# Editing a minibinder against an Asgard rhodanese-like protein

The target is a rhodanese-like domain-containing protein from the Asgard group.

Target sequence: MSWLIEIISREDLWSKIEKGDKFKLLDVRDTPDYKREHIVGALHVLIAKMDKKNLKKLLSEDDLIITYSKDVDCPASGIAAVKLQNLGYKNVLRYRGGWQEWKNSNLPTE

Starting minibinder: DNLIFLEDEVLKKLYEKYKEYLSEEALEFLAELYRLYKKGIKFEVTVIKGKGYTVFRLWVKGRIKAEIYFPSEKVAEIFGLFVDRIVKLQ

Predicted structure:
Amino acid sequence: MSWLIEIISREDLWSKIEKGDKFKLLDVRDTPDYKREHIVGALHVLIAKMDKKNLKKLLSEDDLIITYSKDVDCPASGIAAVKLQNLGYKNVLRYRGGWQEWKNSNLPTE
Amino acid sequence: DNLIFLEDEVLKKLYEKYKEYLSEEALEFLAELYRLYKKGIKFEVTVIKGKGYTVFRLWVKGRIKAEIYFPSEKVAEIFGLFVDRIVKLQ
Repeated sequence: MSWLIEIISREDLWSKIEKGDKFKLLDVRDTPDYKREHIVGALHVLIAKMDKKNLKKLLSEDDLIITYSKDVDCPASGIAAVKLQNLGYKNVLRYRGGWQEWKNSNLPTE
Repeated sequence: DNLIFLEDEVLKKLYEKYKEYLSEEALEFLAELYRLYKKGIKFEVTVIKGKGYTVFRLWVKGRIKAEIYFPSEKVAEIFGLFVDRIVKLQ
């Protein structure tokens, strides 16, 4: 048993947002951090609340899904990507640089 | 083809011994490493041991391209034998 997770760079994530590509961006940080500020267009999902019932309200199984967490040292976005694959979501990328890299790059937030 | 790496005799012998431990995802990762080697594209693989998992992280040109996660330490060690051989071929 193993999970292969592809990594998307900050530049490629920004390119997808800038071009209006269709995908779902999941912020798996704690609720206060998400509410304070997050990457433009990101949906909030706590890893502990990832299950089929909750995710079906936000995601289709064919969606391109991109996960991010706090920063490069935080494993949460990778753990989330693995959990998504276990739940049947086949097209999952990890944005490892996370919130900290995005904010430091002065890219769009909301 | 996820079995392209079997043209190497050492990898072929490893595969004959350990193929039952290699998932389709593991074969996919090894094939990508082997293709990079064949194209002369330099790569590095780093290993991260977390709580309850081992991760192999593929680096190409200073960027992380992929990670593969293993919950079994034994399977990860076996997988590592294949990775180590391909890295050595560079």

Everything said here about structures and binding comes from computational predictions rather than measurements.

## The binder's third strand

The first mutant is Y69F. The binder's Y69 pairs its backbone with the target's W3, rests against target residues W3, I5, G78 and V82, and hydrogen-bonds to the target's R94. Y69F yields a binder predicted to grip far less firmly than the parent sequence, the best design so far. No reliable bound structure emerges. Phenylalanine lacks only the hydroxyl, which suggests that the bond to R94 matters.

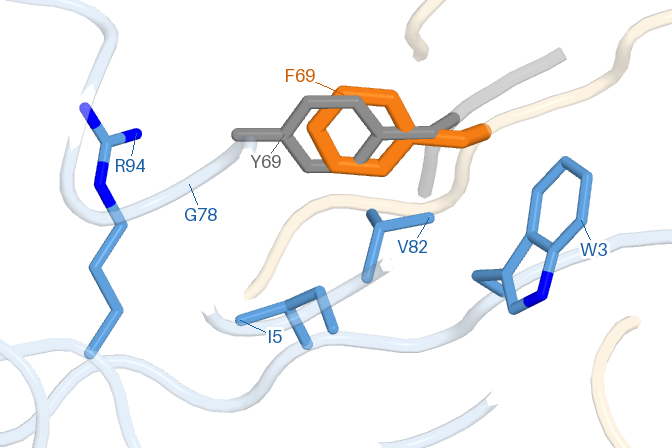
Y69F, with the old side chain in gray, the new one in orange, and target residues W3, I5, G78, V82 and R94 in blue. Here and below, any dashes link polar atoms that lie close in one sampled model; some don't hold up in repeat predictions, and the text doesn't count them.

Next, Y69I replaces the same ring, while P71L replaces a loop proline lying against the target's M1 and W3. With both, the binder is expected to bind much less avidly. Its placement is uncertain. Losing the tyrosine could be explanation enough, though P71L may contribute.

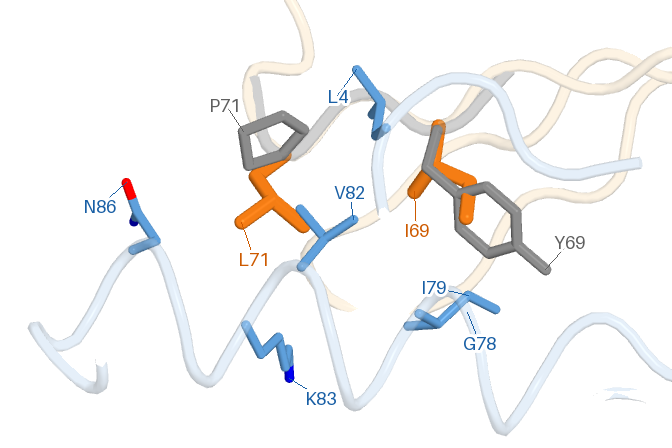
Y69I and P71L, with the old binder laid onto the new pose, and target residues L4, G78, I79, V82, K83 and N86.

E67F removes a third-strand glutamate that pairs backbones with the target's I5, touches its I7 and forms a salt bridge with its R94. Our model suggests that this greatly hinders recognition. It finds no convincing complex, plausibly because phenylalanine cannot answer the arginine's positive charge.

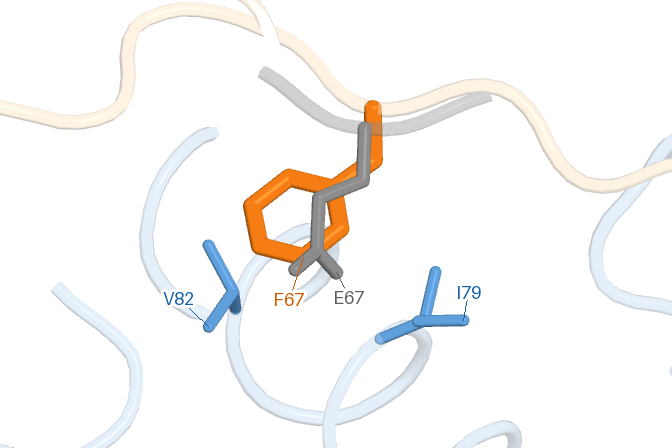
E67F, with the old binder laid onto the new pose, and target residues I79 and V82.

I68V shortens the neighboring isoleucine, which leans on the target's S2 and L4. The predicted grip is less firm than the parent sequence's. There is no dependable structure to inspect, but the smaller side chain may fill the space less well. None of the edits so far is kept.

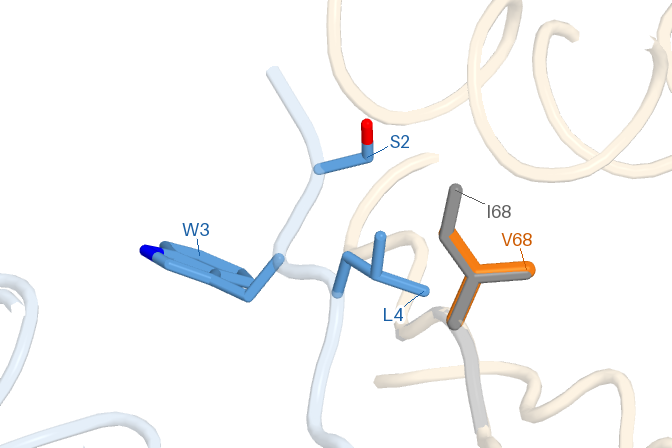
I68V beside target residues S2, W3 and L4.

## Around the target's N-terminus

E32R reverses a charge on the binder's second helix, at a position with no stable target contact. Alongside it, P71D replaces the proline touching the target's M1 and W3. With this pair, the binder is predicted to bind far more avidly, and both edits enter the parent sequence.

R32 forms a salt bridge with the target's E6, although the binder's E28 now also sits near that negative charge. D71 retains the proline's contacts and adds hydrogen bonds to the backbone of M1, including one from its own backbone. Either edit, or both, could account for the gain.

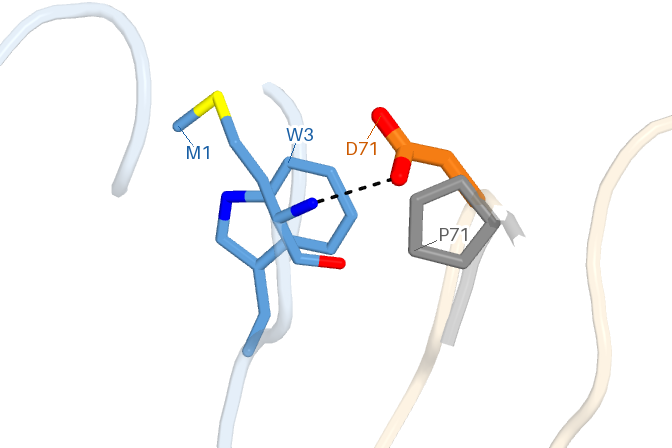
P71D beside target residues M1 and W3.

## The first two strands and their neighbors

R57W replaces a second-strand arginine that lies against the target's R96 and near its R94, both also positive. Our model suggests that this strongly hinders recognition, and it is dropped. W57 still meets R96, but the binder's Y69 loses its hydrogen bond to R94, and its I64 leaves the target's I7. The bulky ring may disturb its neighbors, outweighing any relief from repulsion.

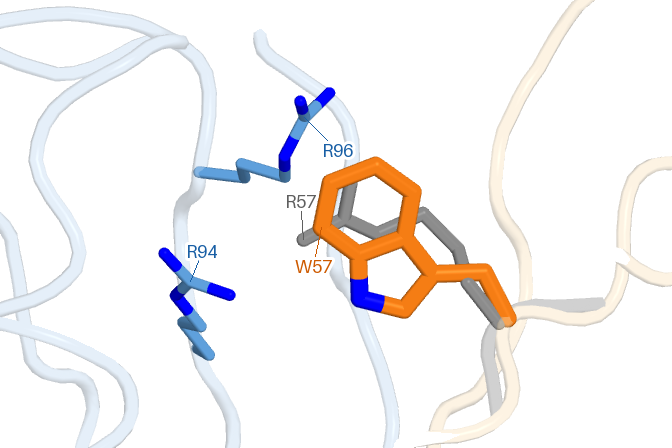
R57W beside target residues R94 and R96.

The next mutant combines R57W with Y69V, removing the ring that spans the target's W3, I5, G78 and V82. This yields a binder modelled to grip far less firmly, so the parent sequence stands. W57 again touches the target's R96, while V69 holds only W3, through backbone and side chain. Valine looks too short, though R57W already does heavy damage alone.

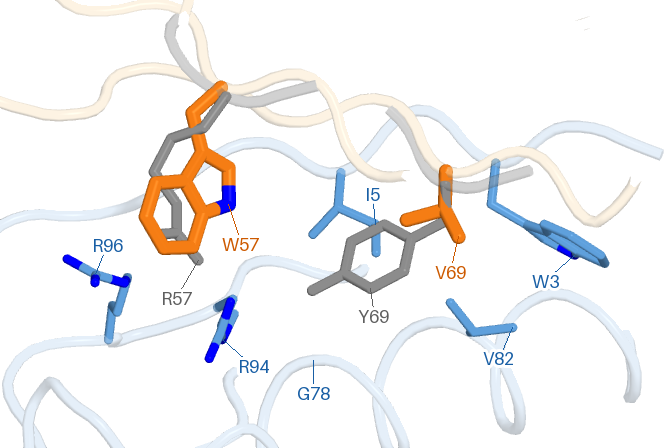
Y69V and R57W with target residues W3, I5, G78, V82, R94 and R96.

I48K changes a first-strand isoleucine that has no lasting contact with the target. With I48K, the binder is expected to bind more avidly, and the edit is carried forward. K48 only grazes the target's D73. Attraction between opposite charges is a plausible reason, but so faint a contact is thin evidence.

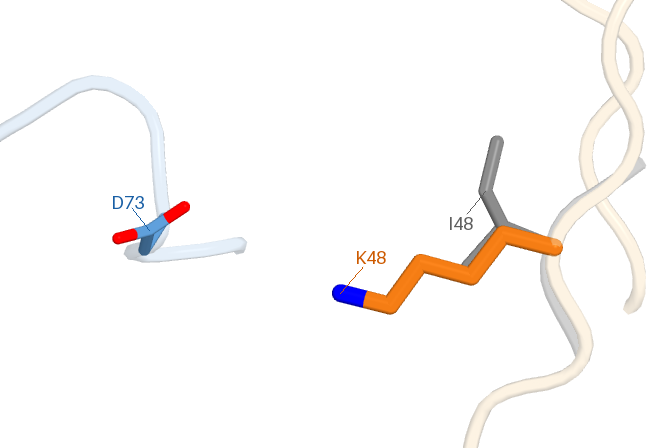
I48K beside target residue D73.

## Facing the target's S2, R94 and R96

R57Y removes the binder's charge near the target's R94 and R96, while F70D replaces a third-strand ring resting on the target's S2. Our model suggests that the pair hinders recognition, and neither is kept. D70 hydrogen-bonds to S2, Y57 brushes R96, and the binder's E67 gains a salt bridge to R96. These additions may not repay the lost packing, which includes the binder's I64 against the target's I7.

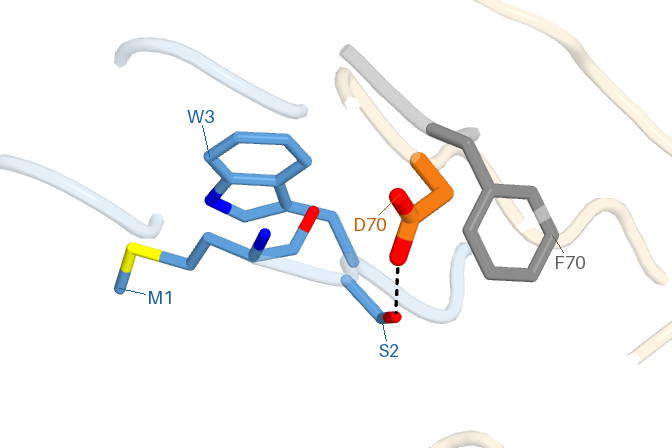
F70D beside target residues M1, S2 and W3.

Y69Q and F70H replace adjacent rings, one reaching across the target's W3, I5, G78 and V82, the other touching its S2. Together they yield a far weaker predicted grip and are discarded. Q69 keeps only the contacts with W3. H70 hydrogen-bonds to S2, while the binder's S23 stops doing so. The missing tyrosine is a likely contributor, though the effects cannot be separated.

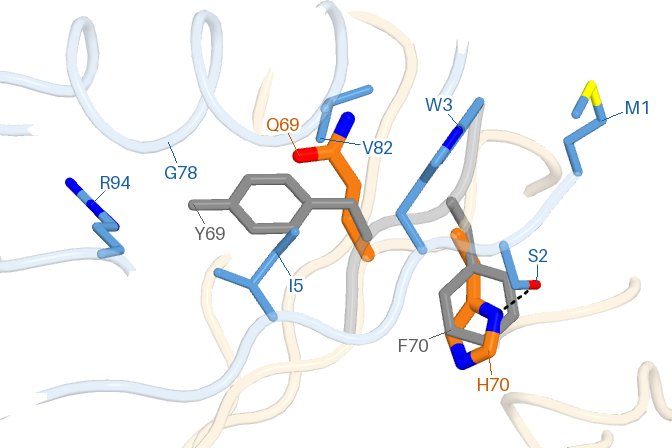
Y69Q and F70H with target residues including S2, W3, I5, V82 and R94.

R57L puts a neutral side chain where arginine faces the target's R94 and R96. With R57L, the binder may well bind about as before, the model indicates, and R57 stays. L57 skims R96, and the binder's E67 gains a salt bridge there, but its K48 now lies near that positive charge and its I64 leaves the target's I7. These changes may cancel out. Unlike tryptophan, leucine preserves the bond between the binder's Y69 and R94.

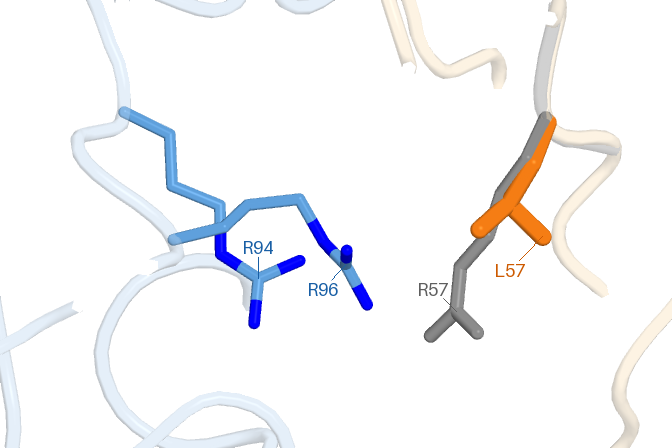
R57L beside target residues R94 and R96.

## Along the target's first strand

I64A trims a third-strand isoleucine that contacts the target's I7 and R96. Our model suggests that it enhances recognition, so it joins the parent sequence. A64 hardly reaches either residue, but the binder's R57 and W59 now settle against R96. The smaller side chain may give them room.

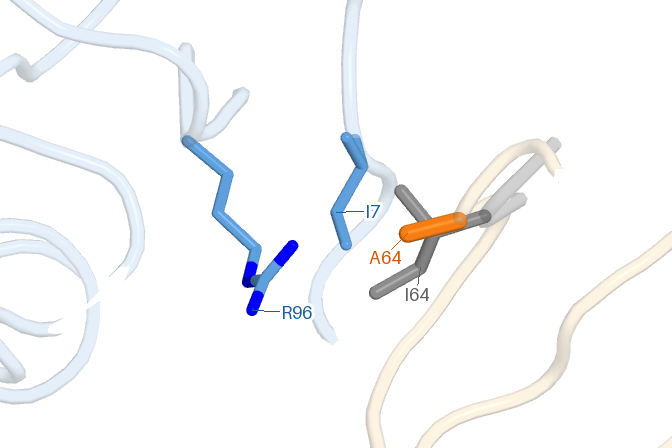
I64A beside target residues I7 and R96.

E25G removes a second-helix side chain touching the target's L4, and F70Y adds a hydroxyl to the ring on the target's S2. They yield a binder predicted to grip about as firmly, and are not adopted. Y70 still rests on S2. G25 scarcely meets L4, but the binder's I68 picks up that contact, perhaps compensating.

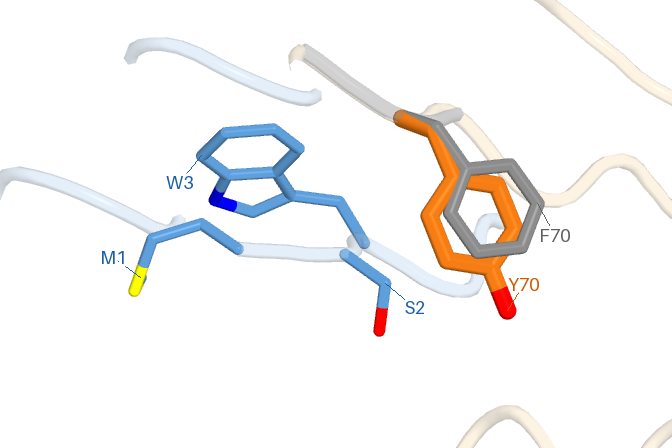
F70Y beside target residues M1, S2 and W3.

K48R swaps the lysine grazing the target's D73, while Y69N removes the tyrosine bonded to the target's R94. With both, the binder is expected to bind less avidly, and the parent sequence is unchanged. R48 likewise only grazes D73. N69 keeps the backbone pairing and touches the target's W3 and V82, but loses I5, G78 and R94. Those losses may outweigh new contacts elsewhere with the target's E6 and I7.

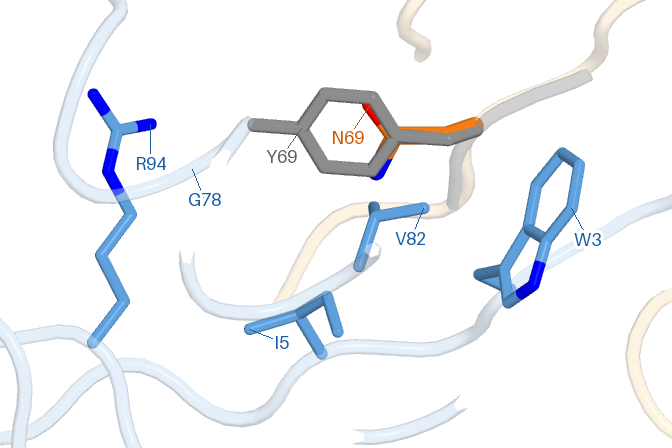
Y69N with target residues W3, I5, G78, V82 and R94.

R32N replaces the arginine paired with the target's E6, and D71W the aspartate hydrogen-bonded to its M1. Our model suggests that this severely hinders recognition, so both are left behind. N32 finds no stable partner, while W71 lies against the target's W3 and V82 and gives up M1. Added hydrophobic contact apparently cannot replace the lost polar links.

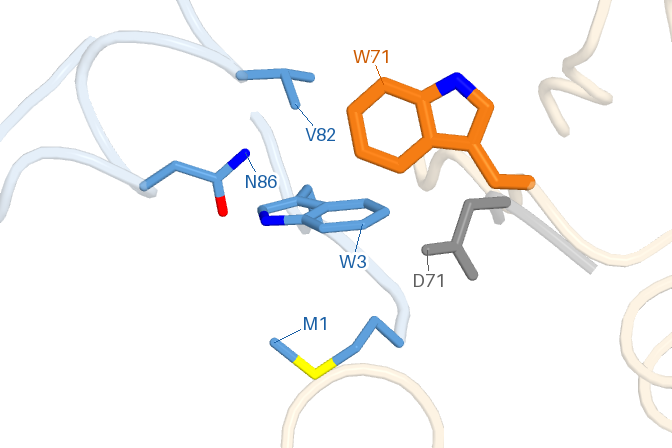
D71W beside target residues M1, W3, V82 and N86.

K65F changes a third-strand lysine whose backbone hydrogen-bonds to that of the target's I7. It yields a binder predicted to grip about as firmly as the parent sequence, which retains K65. F65 makes the same bond, so the side chain probably matters little here.

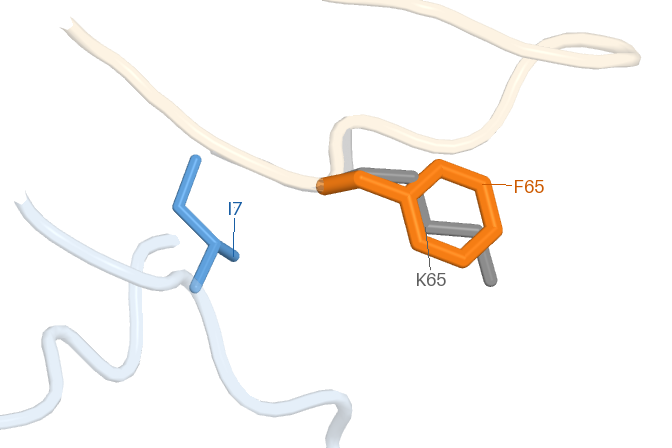
K65F beside target residue I7.

## The whole interface

The best design carries E32R, I48K, I64A and P71D. It is predicted to bind far better than the start, with a confidently modelled interface.

Final sequence: DNLIFLEDEVLKKLYEKYKEYLSEEALEFLARLYRLYKKGIKFEVTVKKGKGYTVFRLWVKGRAKAEIYFDSEKVAEIFGLFVDRIVKLQ

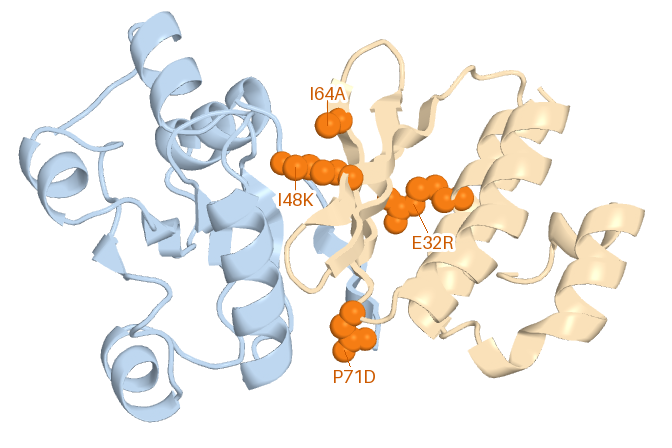
The final complex, with the target in pale blue, the binder in pale orange, and side chains that differ from the start as orange spheres.

The predictions favor a binder that pairs backbones with the target's N-terminal stretch, joining binder positions 65, 67, 69 and 71 to target residues I7, I5, W3 and M1. They favor tyrosine at 69 to cover the target's W3, I5, G78 and V82 and reach its R94, glutamate at 67 to meet that same arginine, and isoleucine over valine at 68.

Around this core, they favor the binder's R32 and D71 together, lysine at 48 near the target's D73, and a small residue at 64. Binder position 65 appears tolerant, and phenylalanine or tyrosine seems to serve at 70. They argue against tryptophan at 57, against giving up the polar links at 32 and 71 together, and against replacing the binder's E67 or Y69, even by a change as small as removing the tyrosine's hydroxyl.